# Fitting a minibinder to Immunity protein 10

A tryptophan sits on one of the β-strands of Immunity protein 10, from Pseudomonadota, in a site that mixes aromatic, aliphatic and acidic side chains. Variants of a 72-residue minibinder were compared at this site, each built on the best design so far, the current lead. None was made or tested in a lab, so all structures and binding effects here are predictions.

Target sequence: MNHAAPEPVATVFEVVELFVGDDDGMLWLTLGFASLGEPLDVLHIVCGKAPTGILEEDALYLERTSQDLACSGEVLALAVRGEGLALALTPEGAGALDLPEHTRFAFEAQPALFAQAAAHLAQMAAVGHACIATNGHPNDDSNGRP

Starting binder: GSRFEFQTELDREIFEALARMMMADPDRFDEEGSKVADELRHSGDPQERRVAIKILMLILIIHDYRKRGELR

Backbone model:
């Protein structure tokens, strides 16, 4: 059990495009972002609206640009943090997506996209994904600390 | 149904035209669109990169539909 550990340092990517979708029993959130080494990268975050009863298929599916970089059930946390999104992945998920284990998606150039992303993420959380935190109280709540 | 939110009317028009192409022949769109999107996302033109992301999103929809159909 960690004590006195600071939050992990996250790699920050700026979101330049957002698509949110509700299609044929599916919810998805697609982030278009600039990354090192690629002029445009894409992260799709997808879930179904109804459980299939198959645990791995009912998990969040993540795909970076193409199916070659994809994983299911490897999200430790996906949270609204300030005016951005924080993503924490297992080492396996990070390897599969070729992403850092801790990533922050910033919306500083286009703040209106953050409002859309946060609202859609709340729909995804309502499906039952415990790893998604959308209530605006991630790890930066300090009013209970003496 | 399907609902998407777009930043500009031009973005919506482009997406809807691509979606019609995808619906007309999803297998061809998947194959040919993947090649076009990979070229466009490496373009120096930001407008071409935005077209690439729309193509990739439509391809994801095709793949996800097939995946759900196969699991049933």
């Amino acid at each position: 059990m960690n004590h006195a550990a600071p939050e992990p340092v996250a790699t920050v990517f700026e979101v330049v495009e957002l698509f949110v979708g509700d299609d044929d029993g599916m919810l998805w959130l697609t982030l278009g972002f600039a990354s090192l080494g690629e002029p445009l990268d894409v992260l799709h975050i997808v879930c179904g609206k109804a459980p299939t009863g198959i645990l791995e298929e009912d998990a969040l599916y993540l795909e970076r640009t193409s199916q070659d970089l994809a994983c299911s059930g490897e999200v430790l946390a996906l949270a609204v943090r300030g005016e951005g999104l924080a993503l924490a992945l297992t080492p396996e998920g990070a390897g599969a997506l070729d992403l850092p284990e801790h990533t922050r998606f910033a919306f500083e150039a286009q703040p209106a996209l953050f409002a859309q992303a946060a609202a859609h993420l709340a729909q995804m959380a309502a499906v039952g994904h415990a790893c998604i935190a959308t209530n605006g109280h991630p790890n930066d709540d300090s009013n209970g600390r003496p | 149904g399907s609902r998407f939110e777009f930043q500009t009317e031009l973005d919506r028009e482009i997406f809807e035209a691509l979606a019609r192409m995808m619906m007309a022949d999803p297998d061809r769109f998947d194959e040919e669109g993947s090649k076009v999107a990979d070229e466009l996302r490496h373009s120096g033109d930001p407008q071409e990169r935005r077209v690439a992301i729309k193509i990739l999103m439509l391809i994801l929809i095709i793949h996800d539909y097939r995946k759900r159909g196969e699991l049933r």

In the starting model, the binder met the target through its N-terminal loop, two residues of helix 2, one face of helix 3 and its tail.

## 1. H63→T

The H63→T variant was compared with the starting design, and its predicted binding was equivalent. On helix 3, threonine hydrogen-bonded to target Q67 and rested against it, just as histidine had, so the ring appeared dispensable. The start remained the current lead.

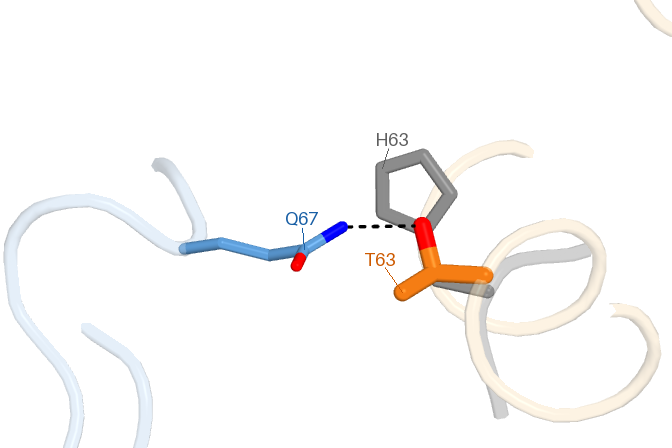
H63→T beside target Q67, with the old side chain in gray, the new one in orange and the target in blue. Dashes in these pictures mark polar contacts in a single prediction; the text counts only contacts that most of the models share.

## 2. L60→E

Weaker binding was computed for L60→E, and it was dropped. The leucine, on helix 3, had leaned against target H44. The variant could not be placed reliably on the target, so its contacts are unknown, but partly burying a charge near an acidic surface would plausibly be costly.

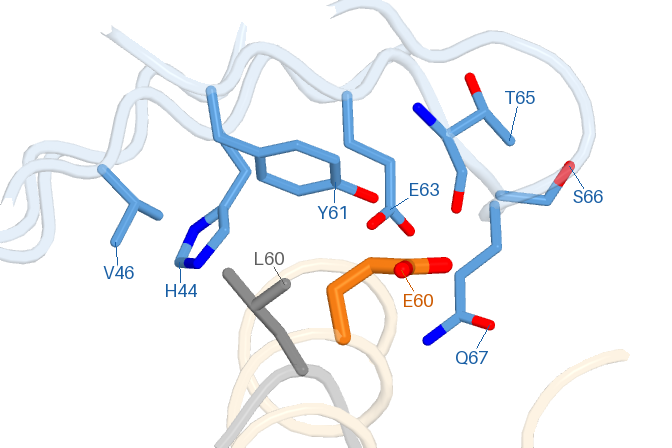
L60→E with target H44, V46, Y61, E63 and their neighbors.

## 3. K54→R and M57→Q

Following K54→R and M57→Q, the binder was expected to bind as strongly as before. Both helix 3 positions still touched target F19, and the glutamine added a hydrogen bond to target T30. Binder F6 lost contact with F19, perhaps offsetting that gain. Neither change was kept.

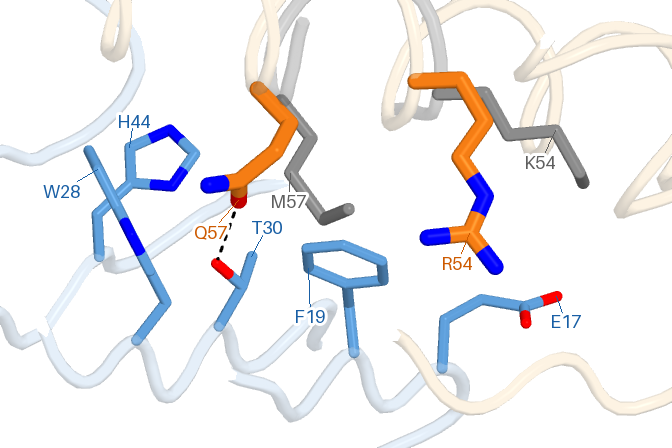
M57→Q and K54→R near target E17, F19, W28, T30 and H44.

## 4. S2→N

Set against the current lead, S2→N was predicted to bind equally well, and it was not adopted. In the N-terminal loop, serine's hydrogen bond to target D23 gave way to a simple contact, suggesting that the bond was worth little.

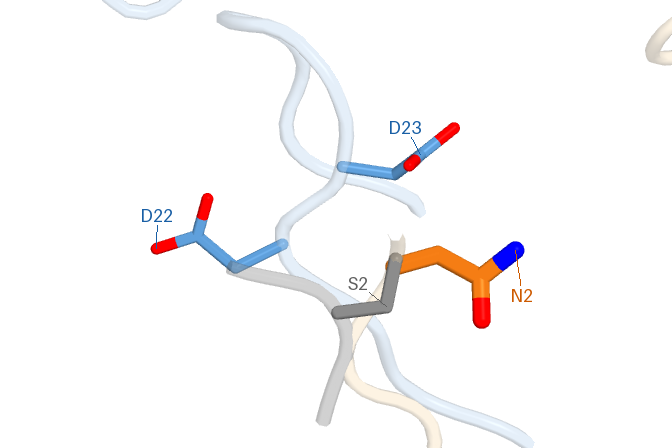
S2→N beside target D22 and D23.

## 5. R41→L and L71→E

For R41→L with L71→E, the calculation gave weaker binding, and both were discarded. On helix 2, arginine had formed a salt bridge with target E38, hydrogen-bonded to the backbone of target L40 and touched target T65. In the tail, L71 had lain against target E57.

No dependable bound structure emerged. Leucine cannot make arginine's polar bonds, and a glutamate could repel E57, so either change might have been responsible.

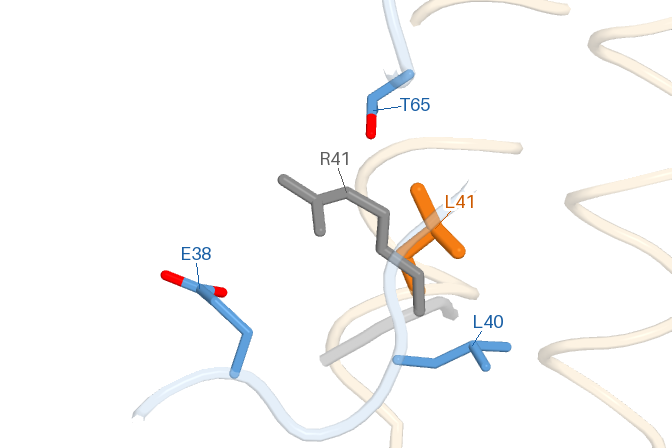
R41→L among target E38, L40 and T65.

## 6. I61→W

After I61→W, modelled binding was as strong as before. The larger side chain on helix 3 preserved isoleucine's contact with target W28 and also reached target D23. There seemed to be room for bulk but no reward for it, and isoleucine stayed.

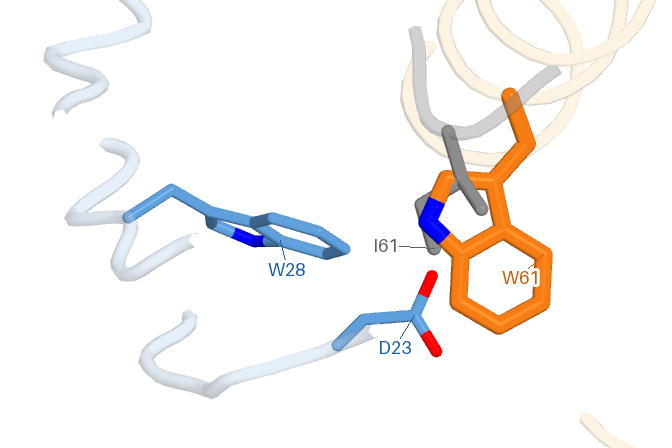
I61→W next to target D23 and W28.

## 7. H42→R

The H42→R variant was judged level with the current lead in predicted binding. On helix 2, histidine had hydrogen-bonded to target E38 and touched target P39. Arginine formed a salt bridge with E38 but let go of the proline, apparently an even trade, and was not retained.

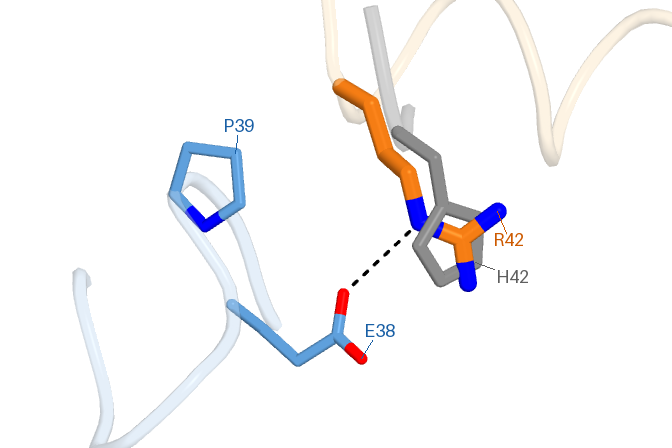
H42→R with target E38 and P39.

## 8. Y65→K

Tighter binding was computed for Y65→K. The tyrosine on helix 3 had made no lasting contact with the target, whereas lysine formed a salt bridge with target D24. That residue ends a run of three aspartates, so a flexible positive side chain probably suited the local charge. This variant became the current lead.

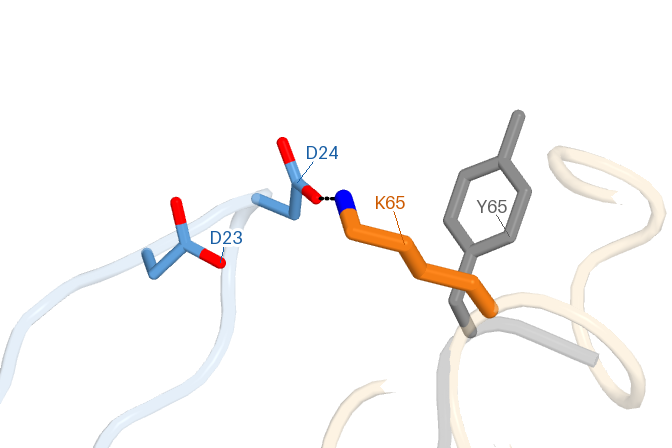
Y65→K near target D23 and D24.

## 9. F4→V and D64→Y

With F4→V and D64→Y, the binder was predicted to bind far more strongly. In the N-terminal loop, phenylalanine had touched target G21, D23 and W28, while the smaller valine settled against target F19 and W28.

On helix 3, aspartate had contacted only target W28. Tyrosine instead lay against target M26, V46 and Y61 and hydrogen-bonded to the backbone of target G48. Nearby, binder L60 gained contacts with target V46, Y61 and E63.

Replacing a negative charge with an aromatic ring plausibly suited this hydrophobic patch on an acidic protein, though neither change was tried alone. Both were carried forward.

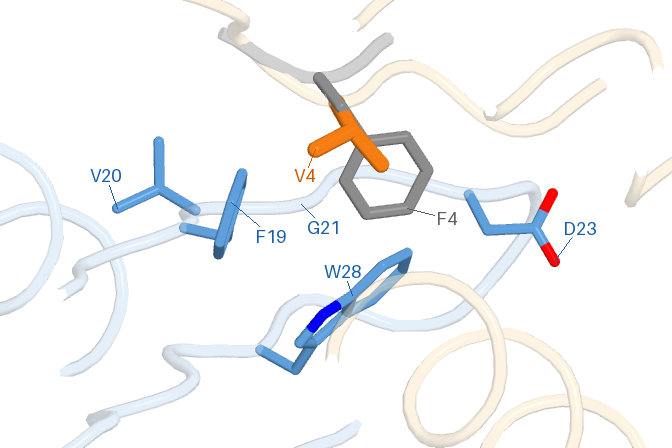
F4→V among target F19, V20, G21, D23 and W28.

## 10. I53→L and I61→H

Weighed against the current lead, I53→L with I61→H was worse in predicted binding, and this helix 3 pair was rejected. Position 53 held on to target E17 and F19 but exchanged L40 for T30 and V42. At position 61, histidine kept target M26, left target W28 and hydrogen-bonded to target D24.

Shifted packing or the cost of stripping water from histidine may have mattered, but the contacts did not settle the cause.

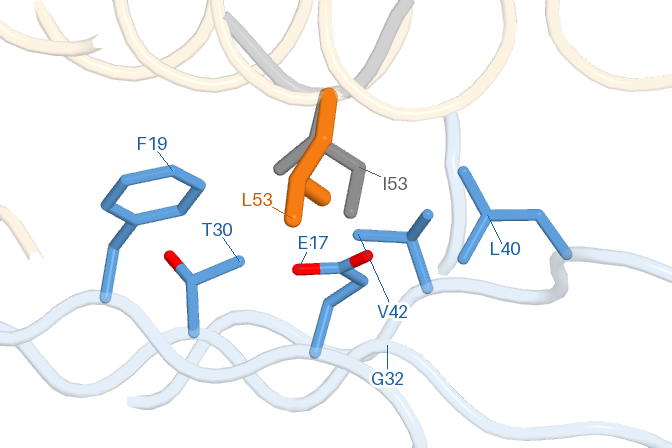
I53→L with target E17, F19, T30, G32, L40 and V42.

## 11. R49→L and I61→V

Computed binding was unaltered by R49→L and I61→V, both on helix 3. Leucine touched target L40 as arginine had, suggesting that this contact needed no charge. Valine kept target M26 but no longer reached target W28, so that contact did not look essential at position 61. The current lead stood.

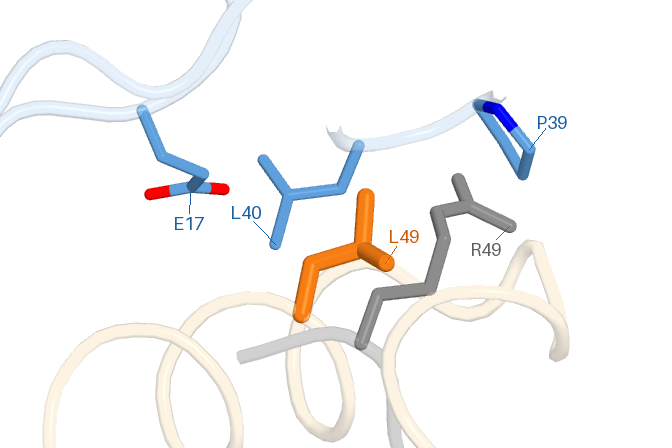
R49→L near target E17, P39 and L40.

## 12. R3→F and M57→Y

Following R3→F and M57→Y, the binder was expected to bind far more weakly. Loop position 3 lost its backbone hydrogen bond to target D22, and the phenylalanine only grazed that strand. On helix 3, tyrosine retained methionine's contacts with target F19 and W28 but lost T30.

Binder V4 also parted from target W28, and binder E5 lost its hydrogen bond to target Q116. One or both rings may have pushed the loop out of place, and neither was kept.

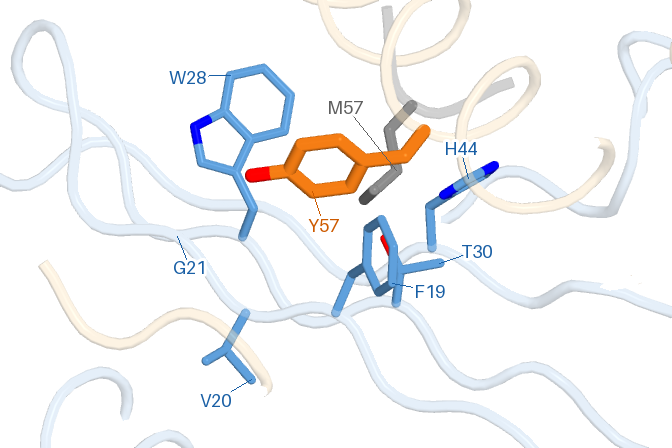
M57→Y among target F19, V20, G21, W28, T30 and H44.

## 13. S2→I and L60→M

The variant carrying S2→I and L60→M surpassed the current lead in predicted binding and replaced it. In the loop, isoleucine gave up serine's hydrogen bond to target D23 and rested on target W28. On helix 3, methionine kept leucine's contacts with target W28, H44, V46 and E63 while trading Y61 for M26.

Closer hydrophobic packing around the tryptophan is a reasonable explanation, although the two contributions could not be separated.

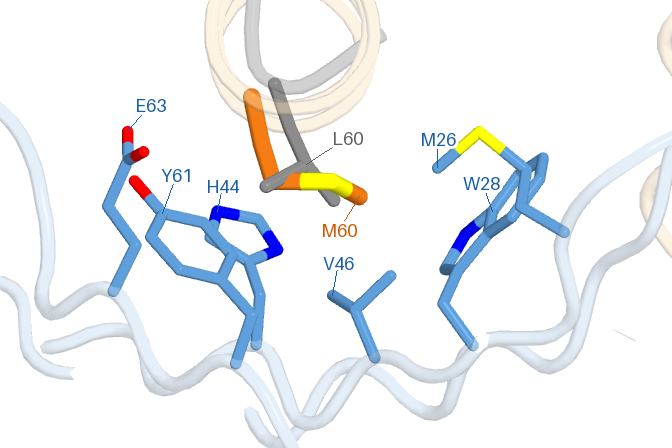
L60→M with target M26, W28, H44, V46, Y61 and E63.

## 14. R3→F and M57→L

The calculation gave weaker binding for R3→F with M57→L, and the pair was set aside. This time position 3 kept its backbone hydrogen bond to target D22, but arginine's salt bridge and packing with that residue disappeared. So did a possible repulsion from target K49. Leucine at 57 touched target F19, W28 and H44 but missed T30.

Both variants containing R3→F fared worse, which cast suspicion on it, but both also replaced M57 and lost its T30 contact.

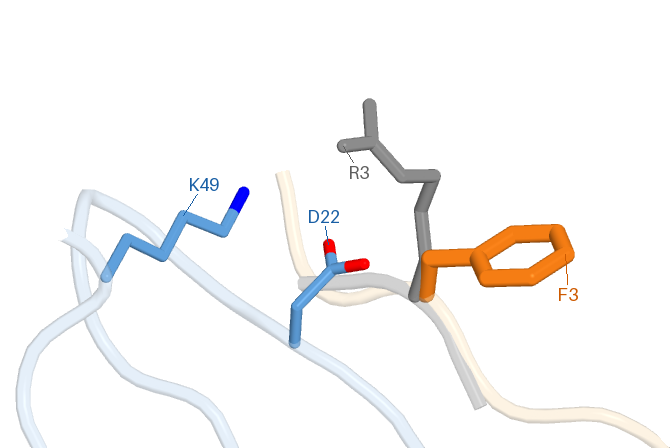
R3→F beside target D22 and K49.

## 15. S34→E and H42→R

After S34→E and H42→R on helix 2, modelled binding stayed about the same. Serine had no stable target partner, and glutamate merely brushed target S66. Arginine again formed a salt bridge with target E38 in place of histidine's hydrogen bond and its contact with target P39. Neither change was adopted.

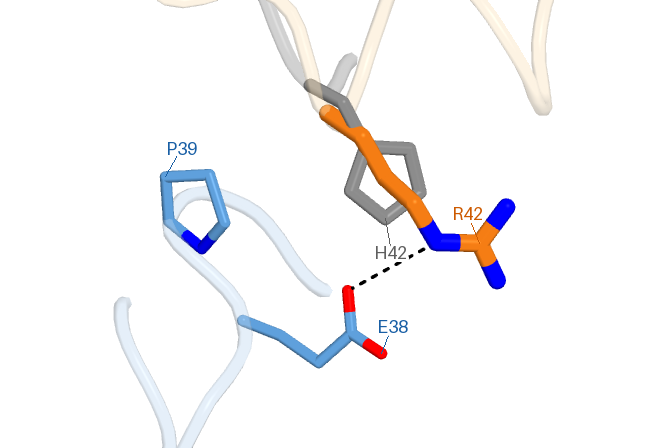
H42→R alongside target E38 and P39.

## 16. I61→T

Compared with the current lead, I61→T was predicted to bind equivalently and was not kept. Threonine, branched like isoleucine but smaller and more polar, preserved the contacts with target M26 and W28, which probably explains the tie.

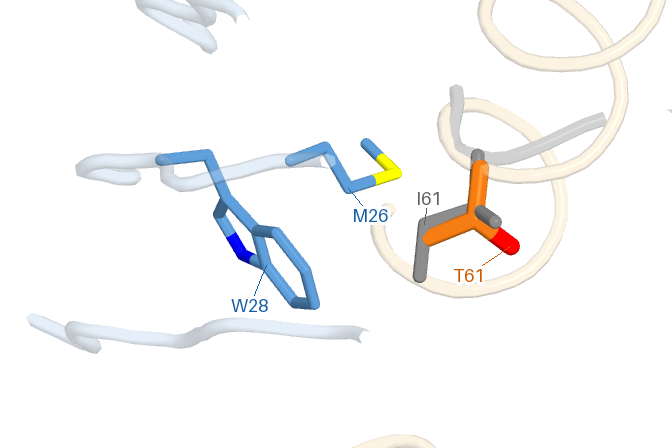
I61→T next to target M26 and W28.

## The best design

Variant 13 was the best overall, with predicted binding far better than the start's. It carried S2→I, F4→V, L60→M, D64→Y and Y65→K.

Final binder: GIRVEFQTELDREIFEALARMMMADPDRFDEEGSKVADELRHSGDPQERRVAIKILMLIMIIHYKRKRGELR

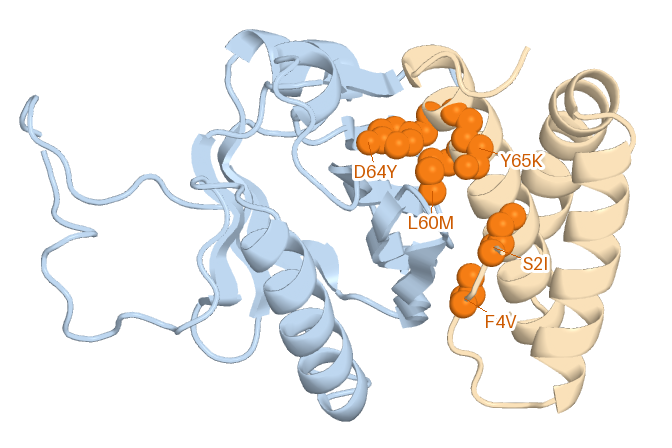
The final complex, with the target in pale blue, the binder in pale orange and side chains that differ from the start as orange spheres.

## What this target wants

The predictions favored hydrophobic cover over the target's strands, especially F19, M26, W28 and V46. The binder supplied it with aliphatic I2, V4 and I53, flexible methionines at 57 and 60, and a tyrosine at 64 that both packed and hydrogen-bonded. Much of this evidence came from paired changes, so it supports the arrangement more firmly than any one residue.

Around that core, the models favored positive side chains facing target acids. In the final complex, binder R3 paired with target D22, R41 with E38, R50 with E17, and K65 with D23, next to its earlier partner D24. Only the lysine's benefit was isolated. Backbone hydrogen bonds from binder R3 and E5 also fastened the loop to target D22 and V20.

Binder positions 42, 49, 54 and 63 accepted the alternatives tried without predicted gain, as did 61 with tryptophan, valine or threonine, and 57 with a glutamine that reached target T30. The clearest thing to avoid was a negative charge at binder position 60. The predictions also disfavored R41→L with L71→E, I53→L with I61→H, and R3→F with either leucine or, most severely, tyrosine at 57.